# Mutating an antibody Fv against UPF0235 protein DKM22_03425

The target is UPF0235 protein DKM22_03425 from Candidatus Melainabacteria, or possibly one domain of it.

Target sequence: MVNFLKETDKGLIIHLKIIPNSSKCDIVFEETFLKVKVTAQPIENKANKNLIEYLAKRLHRAKTSIQIVKGETSKEKTVFIEGMTSKDFIDQLS

Starting Fv: VH: QVQLVQSGAEVKKPGASVKVSCKASGYTFTDYLMEWVRQAPRQGLEWMGEIEPDDGKARLNQKFKDRVTMTRDTSTSTVYMELSSLRSEDTAVYYCARIVIFTDDNYWGQGTLVTVSS VL: DIVMTQTPLSLSVTPGQPASISCRSSQSELAPILKYFLYWYLHKPGQPPQLLIYEGSIRASGVPDRFSGSGSGTDFTLKISRVEAEDVGVYYCMQDLKTSLTFGGGTKVEIK

Predicted complex (target, then binder):
């Protein structure tokens, strides 16, 4: 279990940093956080929409099951994904 | 080891400004948010805002939005909090803190007493 | 805006007796996961706040086992099984959610 993932009985909490203006969307594991690269510019909500869309597609989850619970206007964000386990998350990225 | 060392106590008159510094050492300064919290006698602990040291972007408690500026200097690993238009109710001890989610990594500066009196 | 309501406002405790402090979050939407963002601090005069509990129930390093945190949903409790002189101070719950850190109003603990 990595320390930026917290499994709960209702889903998965993820601590991440968003990197906007990337050439492609990508997920990179760092020591204490998940780095998520998005192609959107760092303009209000565009990066957040791209983050949610990318995570939904990459993790095979509905966009409505993913919410930003902290850091709406920060590069550092905490995200909650309903019904996901740490194992599901790691398996989907492998 | 992680240390946060703040500037010394200040006495100010109403209407003045104060700028408190917080020098960080023992870790990669730009990797962690820095929080500012004050303890006023009548209000207890109160969050003022936070700053991202890598780009200087800040998020402020709406109560202070028009009066607080947060900045940093990466070459000295120092964050600053400036509070303007001081009032007597701004008399408080001001703390910087580095708080990391999902861990007990929780480091506080020693505090800076700011006294506002006529 | 999140409001953290702490009770009681103060406690006067005979040494060696238990103490219990309650904290309630106004954030009902995220109730299933609120505990993971809940902290307890002790603030003594002349010292910075000291972290006691994180994630609602996990003791920080070096915190004696007489301190315990519990709760779920929106309601949380800090218990001190046997209050000692060094436990005197003001206790705060704090929740780190949305765009802010929100502290409770504090509970002053004194030894009679």
């Amino acid at each position: 279990m990595v320390n930026f993932l917290k499994e709960t009985d209702k889903g998965l909490i993820i601590h991440l940093k968003i990197i906007p203006n990337s050439s492609k969307c990508d997920i990179v594991f760092e020591e204490t956080f998940l780095k998520v690269k998005v192609t959107a510019q760092p303009i209000e909500n565009k990066a957040n929409k791209n983050l949610i869309e990318y995570l939904a597609k990459r993790l095979h989850r509905a966009k409505t099951s993913i919410q930003i619970v902290k850091g709406e206007t920060s590069k550092e964000k905490t995200v909650f994904i309903e019904g996901m386990t740490s194992k599901d998350f790691i398996d989907q990225l492998s | 080891q992680v240390q946060l060392v703040q500037s010394g106590a200040e006495v100010k008159k109403p209407g003045a400004s104060v700028k408190v510094s917080c020098k960080a050492s023992g870790y990669t300064f730009t990797d962690y948010l820095m929080e500012w919290v004050r303890q006023a006698p009548r209000q207890g602990l109160e969050w003022m805002g936070e700053i991202e040291p890598d780009d200087g972007k800040a998020r402020l408690n709406q109560k202070f939005k028009d009066r607080v500026t947060m900045t940093r200097d990466t070459s000295t690993s120092t964050v600053y909090m400036e509070l303007s238009s001081l009032r007597s109710e701004d008399t408080a001890v001001y703390y910087c803190a580095r708080i990391v989610i999902f861990t007990d990594d929780n480091y506080w500066g020693q505090g800076t007493l700011v006294t506002v009196s006529s | 805006d999140i409001v953290m309501t702490q009770t009681p406002l103060s406690l006067s405790v005979t040494p060696g007796q238990p103490a219990s402090i309650s904290c309630r979050s106004s954030q009902s939407e995220l109730a299933p996961i609120l505990k993971y963002f809940l902290y307890w601090y002790l603030h003594k005069p002349g010292q910075p706040p000291q972290l006691l509990i994180y994630e609602g129930s996990i003791r920080a390093s070096g915190v004696p086992d007489r301190f315990s945190g519990s709760g779920s949903g929106t309601d949380f409790t800090l218990k001190i099984s046997r209050v000692e002189a060094e436990d005197v101070g003001v206790y705060y719950c704090m929740q780190d959610l949305k765009t802010s850190l929100t502290f409770g109003g504090g509970t002053k603990v004194e030894i009679k």

The site spans strands carrying hydrophobic I13, V69 and F80 among charged K6, K17, K70 and E76, plus loop residues including T73, S74 and K75. Antibody residues are always marked heavy or light, and unmarked residues are the target's. Numbering is sequential along each chain.

All structures and binding effects here are computed, and confirming them would take experiments. Each design is made from the baseline, the best design so far, and compared with it.

## Design 1: I to V at light position 33

Light I33, in CDR-L1, rests against I13 and F80. With valine, predicted affinity decreases, and the baseline stays. Valine reaches the same partners but, being smaller, probably fills the hydrophobic patch less well.

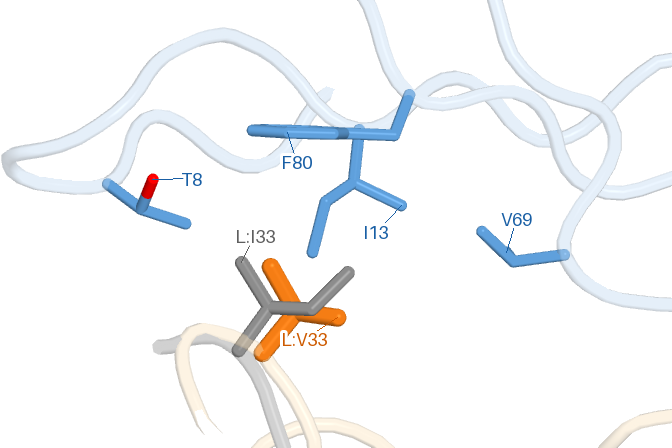
I to V at light position 33, with the old side chain gray, the new one orange, and target T8, I13, V69 and F80 blue. Throughout, dashed lines are the polar contacts of just the one model drawn; the text goes by what most predictions agree on, which may be fewer bonds.

## Design 2: E to D at heavy position 52

Heavy E52, in CDR-H2, hydrogen-bonds to S74 and the K75 backbone. Aspartate leaves predicted affinity about the same and is not kept. The shorter side chain loses these bonds and sits near the like-charged E76, so the contacts do not explain this tolerance.

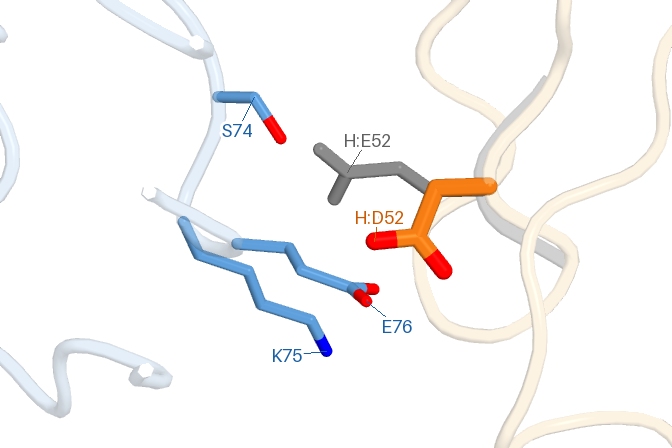
E to D at heavy position 52, beside S74, K75 and E76.

## Design 3: Y to H at heavy position 32

Heavy Y32, in CDR-H1, has no consistent contact with the target. The histidine design is a better predicted binder and becomes the baseline. Heavy H32 only grazes K17 and E76. A smaller polar ring may suit these charged surroundings, though such faint contacts are thin evidence.

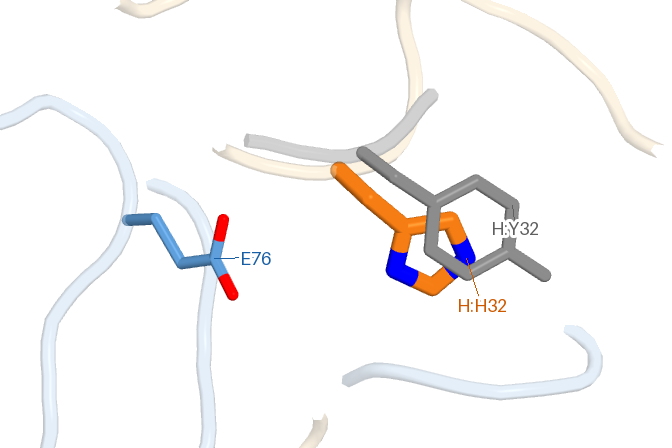
Y to H at heavy position 32, near E76.

## Design 4: I to L at light position 33

Light I33 lies against I13 and F80. The calculation shows no clear preference for leucine, so isoleucine stays. Leucine retains only the F80 contact, but its equal bulk may cover the patch comparably.

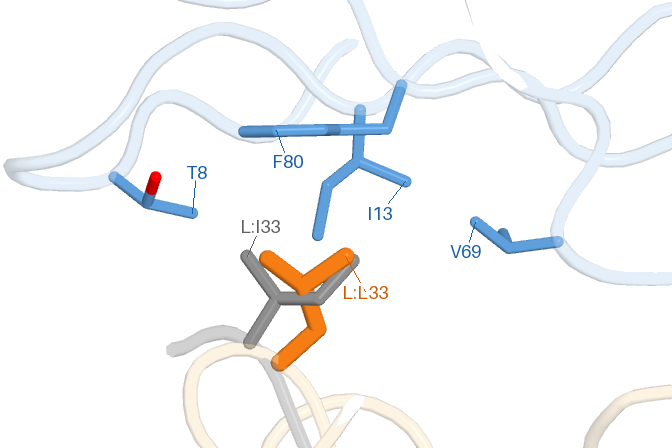
I to L at light position 33, with T8, I13, V69 and F80.

## Design 5: I to P at heavy position 101, I to L at light position 33

Heavy I101, in CDR-H3, contacts H15, while light I33 contacts I13 and F80. The pair outperforms the baseline in silico, and both mutations carry forward.

The new residues keep those partners, and light F37 loses contact with V69, so the contacts offer no clear explanation. Leucine alone is neutral in design 4, which points to proline or the combination. Proline may help by stiffening the loop.

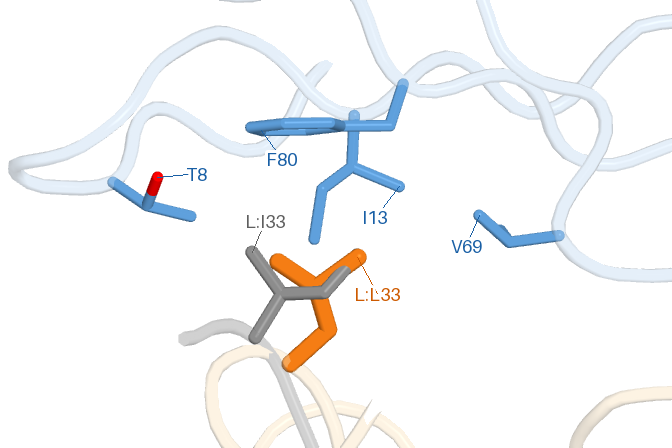
I to L at light position 33, among T8, I13, V69 and F80.

## Design 6: K to S at heavy position 57

Heavy K57 forms a salt bridge with E44 and a hydrogen bond to the T73 backbone. Predicted affinity holds steady with serine, and the baseline is unchanged. Serine makes no lasting contact, suggesting that the lysine's interactions contribute little, perhaps because water competes for them.

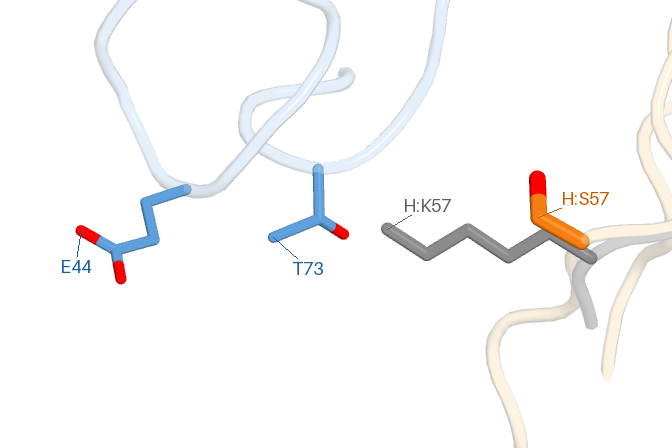
K to S at heavy position 57, with E44 and T73.

## Design 7: H to Y at heavy position 32, K to R at light position 98

Heavy H32 brushes T32 and E76, and light K98, in CDR-L3, pairs its backbone with those of V69 and G71. This design is disfavored by the calculation and dropped.

Tyrosine hydrogen-bonds to T32, while arginine keeps the pairing and adds a bond to the I68 backbone. Extra hydrogen bonds thus guarantee nothing. Given design 3, the return to tyrosine is the likelier cause.

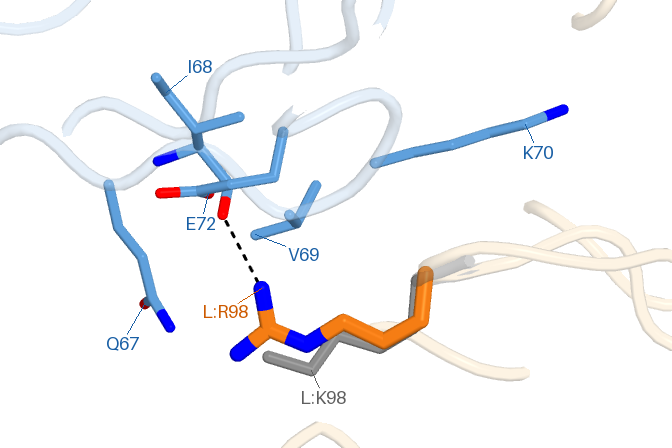
K to R at light position 98, alongside Q67, I68, V69, K70 and E72.

## Design 8: E to D at heavy position 52, L to Y at light position 97

Heavy E52 bonds to S74 and the K75 backbone, and light L97 leans on V69. Predicted affinity decreases sharply, and neither mutation is kept.

Aspartate scarcely reaches S74 and K75. Tyrosine still meets V69, but light L30 no longer does. Since aspartate alone is tolerated on an earlier baseline, crowding by tyrosine, or the combination, may be responsible.

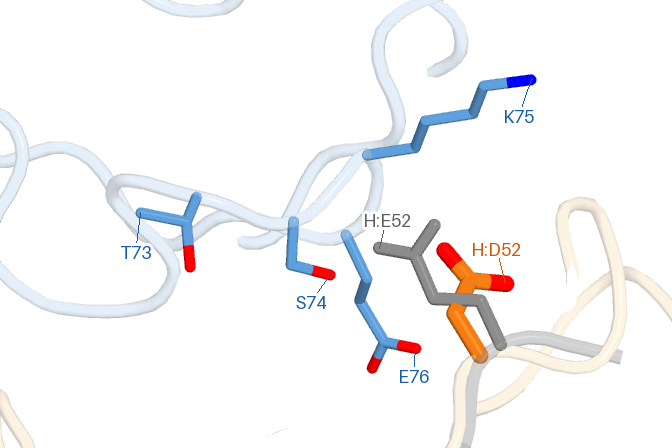
E to D at heavy position 52, facing T73, S74, K75 and E76.

## Design 9: E to W at heavy position 52, L to M at light position 97

Again, heavy E52 starts out bonded to S74 and K75, with light L97 against V69. The result is a much poorer predicted binder and is discarded.

Tryptophan lies against K17, K75 and E76 without the glutamate's hydrogen bonds, and methionine only skims V69. Lost polar bonding and looser packing could both contribute.

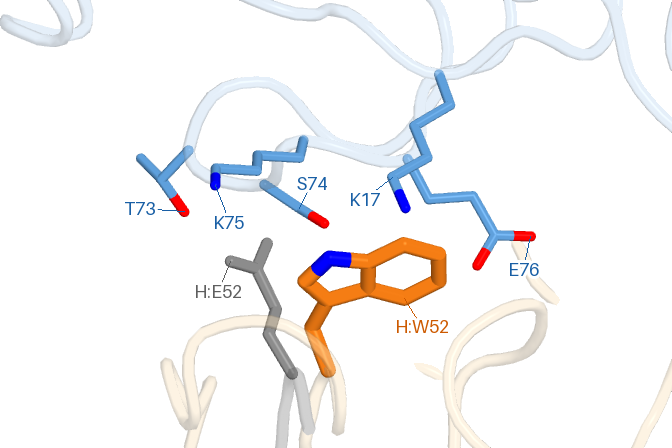
E to W at heavy position 52, with K17, T73, S74, K75 and E76.

## Design 10: Y to L at light position 36, D to W at light position 96

Light Y36 covers K6, T8 and I13, and light D96 forms a salt bridge with K70. The pair underperforms badly in silico, so the baseline stands. No reliable bound arrangement emerges, leaving the new contacts unknown. Losing the broad aromatic face or replacing a small acid with a bulky ring could each be disruptive.

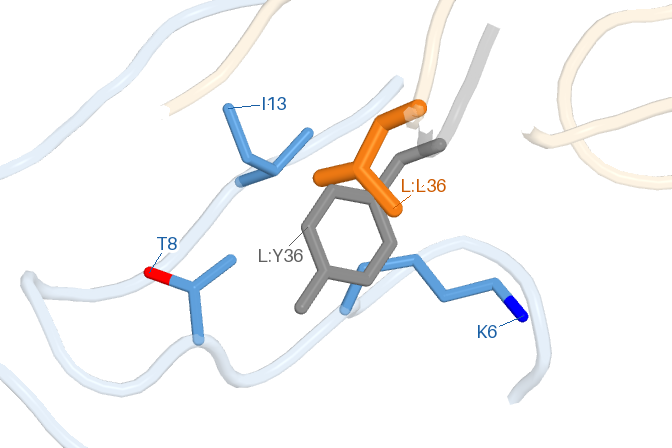
Y to L at light position 36, with K6, T8 and I13.

## Design 11: F to D at heavy position 102, D to A at light position 96

Heavy F102 nestles against F4, K6 and I13, while light D96 pairs with the charge of K70. The calculation strongly disfavors this design, and it is set aside.

Aspartate retains only I13, and alanine touches K70 without a salt bridge. Neighbors shift too, with heavy P101 moving from H15 to K70. A charge on a largely hydrophobic patch is plausibly costly, but the mutations are not tested separately.

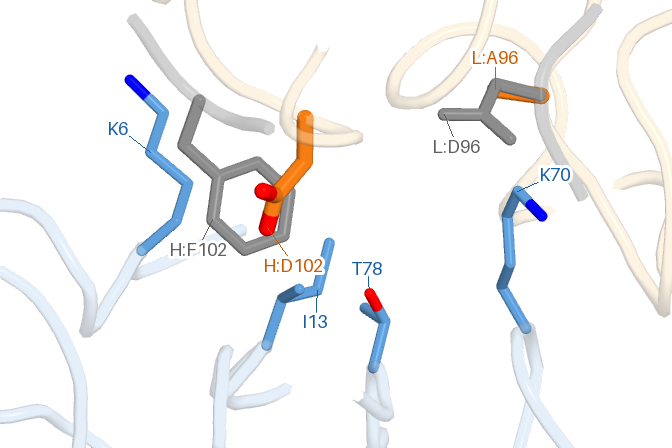
F to D at heavy position 102 and D to A at light position 96, with the old binder overlaid on the new pose near K6, I13, K70 and T78.

## Design 12: L to N at heavy position 33, D to N at light position 96

Heavy L33 rests on E76 and bonds to it through its own backbone, and light D96 is salt-bridged to K70. Predicted affinity increases, and both asparagines enter the baseline.

Heavy N33 keeps the backbone bond and adds a hydrogen bond to S74. Light N96 gives up the salt bridge, but its backbone and that of light T99 now bond to K70. Heavy E52 also gains a salt bridge with K75. Small amides may suit this polar surface, though neither can be credited alone.

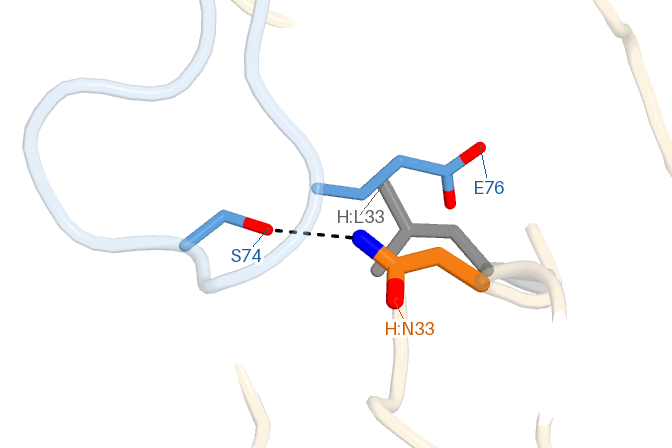
L to N at heavy position 33, beside S74 and E76.

## Design 13: P to I at heavy position 101

Heavy P101 sits against H15. Restoring isoleucine gives a comparable predicted binder, so proline stays. Isoleucine also contacts H15, while heavy K57 gains a salt bridge with E44 and heavy D54 loses its bridge with K75. Any stiffening from proline appears dispensable on this baseline.

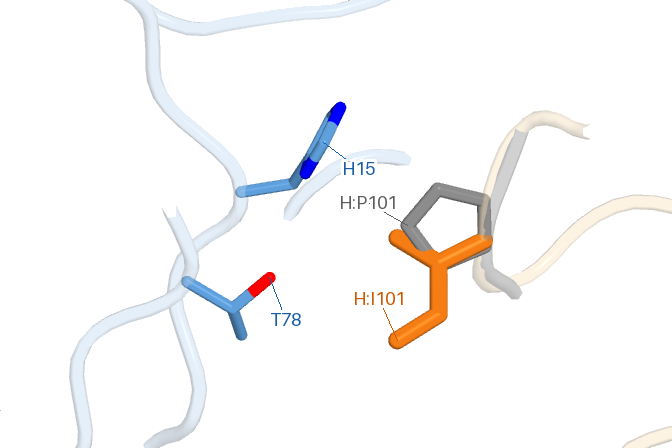
P to I at heavy position 101, near H15 and T78.

## Design 14: Y to F at light position 36, F to M at light position 37

Light Y36 covers K6, T8 and I13, and light F37 contacts I13 and T78. The design roughly ties the baseline in silico and is not adopted.

Phenylalanine keeps the tyrosine's partners, suggesting that the ring matters more than the hydroxyl. Methionine hardly reaches T78, though a new contact between light L33 and V69 may compensate.

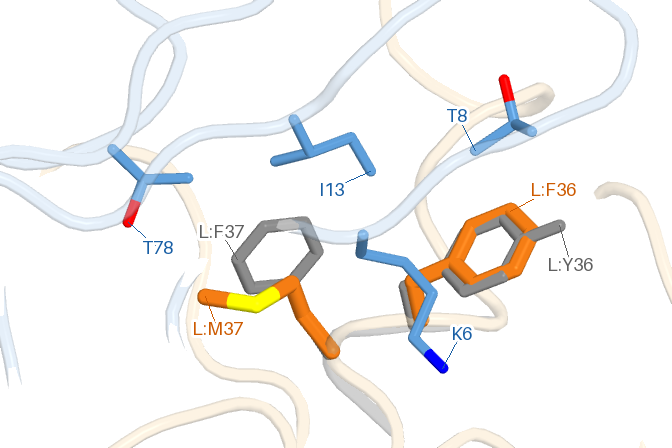
Y to F at light position 36 and F to M at light position 37, with K6, T8, I13 and T78.

## Design 15: H to D at heavy position 32, D to E at heavy position 54

Heavy H32 now hydrogen-bonds to T32 and E76, and heavy D54 forms salt bridges with K17 and K75. The mutated Fv is a poorer predicted binder, so the baseline holds.

Heavy D32 puts a negative charge near E76, and heavy E54 bridges only to K17. Repulsion and the lost salt bridge are both plausible causes.

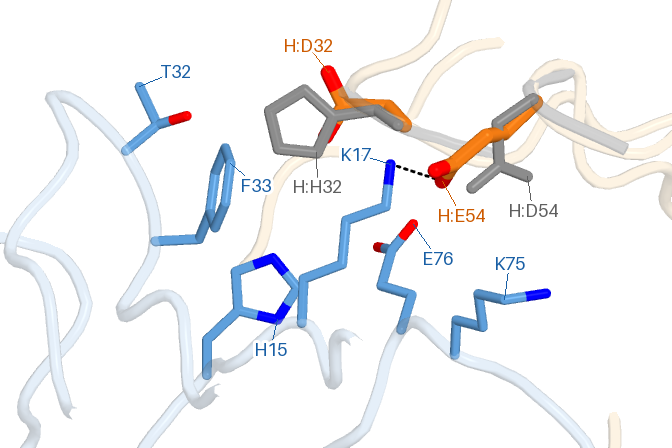
H to D at heavy position 32 and D to E at heavy position 54, with H15, K17, T32, F33, K75 and E76.

## Design 16: L to I at light position 33, K to R at light position 98

Light L33 touches F80, and light K98 pairs backbones with V69. Predicted affinity is essentially unchanged, and neither mutation is retained.

Isoleucine adds contacts with I13 and V69, and the arginine backbone adds bonds to K70 and G71, while light T99 loses its bond to K70. These changes may simply redistribute the interactions.

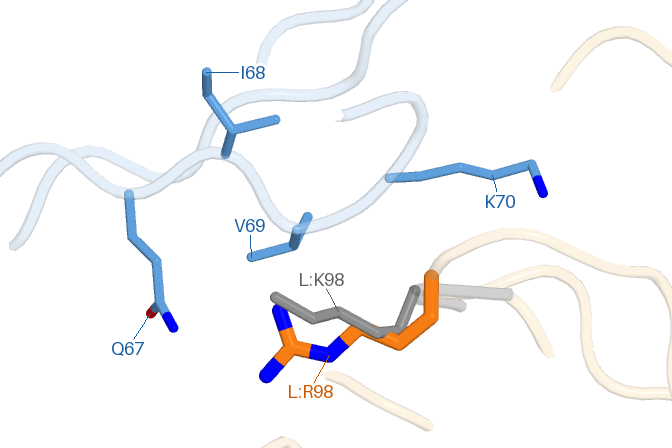
K to R at light position 98, next to Q67, I68, V69 and K70.

## The resulting Fv

Design 12 is the best overall, a far better predicted binder than the start, with a confidently modelled interface. It carries the new residues heavy H32, heavy N33, heavy P101, light L33 and light N96.

Final Fv: VH: QVQLVQSGAEVKKPGASVKVSCKASGYTFTDHNMEWVRQAPRQGLEWMGEIEPDDGKARLNQKFKDRVTMTRDTSTSTVYMELSSLRSEDTAVYYCARIVPFTDDNYWGQGTLVTVSS VL: DIVMTQTPLSLSVTPGQPASISCRSSQSELAPLLKYFLYWYLHKPGQPPQLLIYEGSIRASGVPDRFSGSGSGTDFTLKISRVEAEDVGVYYCMQNLKTSLTFGGGTKVEIK

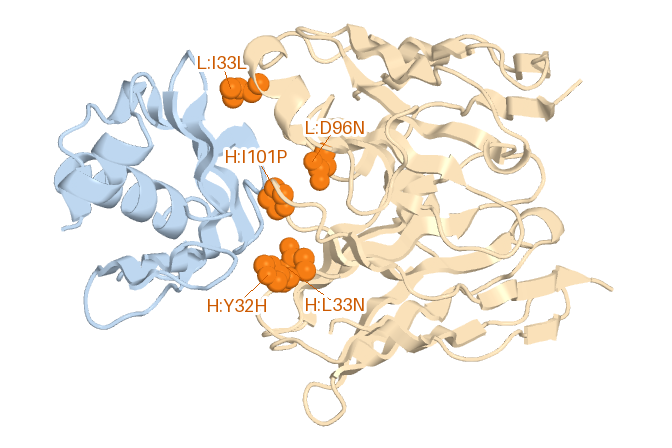
The final complex, with the target pale blue, the binder pale orange and the mutated side chains as orange spheres.

## What this target wants

Around I13, the predictions favor aromatic rings at heavy 102 and light 36, where tyrosine or phenylalanine serves. They prefer leucine or isoleucine over valine at light 33 near F80, and leucine at light 97 against V69. Proline or isoleucine at heavy 101 can cover H15.

Along S74 to E76, they favor polar partners: histidine at heavy 32, asparagine at heavy 33, and acids at heavy 52 and heavy 54 facing the lysines. CDR-L3 holds V69 and K70 largely through its backbone, and asparagine at light 96 serves without a salt bridge.

The calculations disfavor designs with acids at heavy 32 or heavy 102, bulky rings at heavy 52, light 96 or light 97, or no ring at light 36. These warnings come from paired mutations, so each position's share remains uncertain.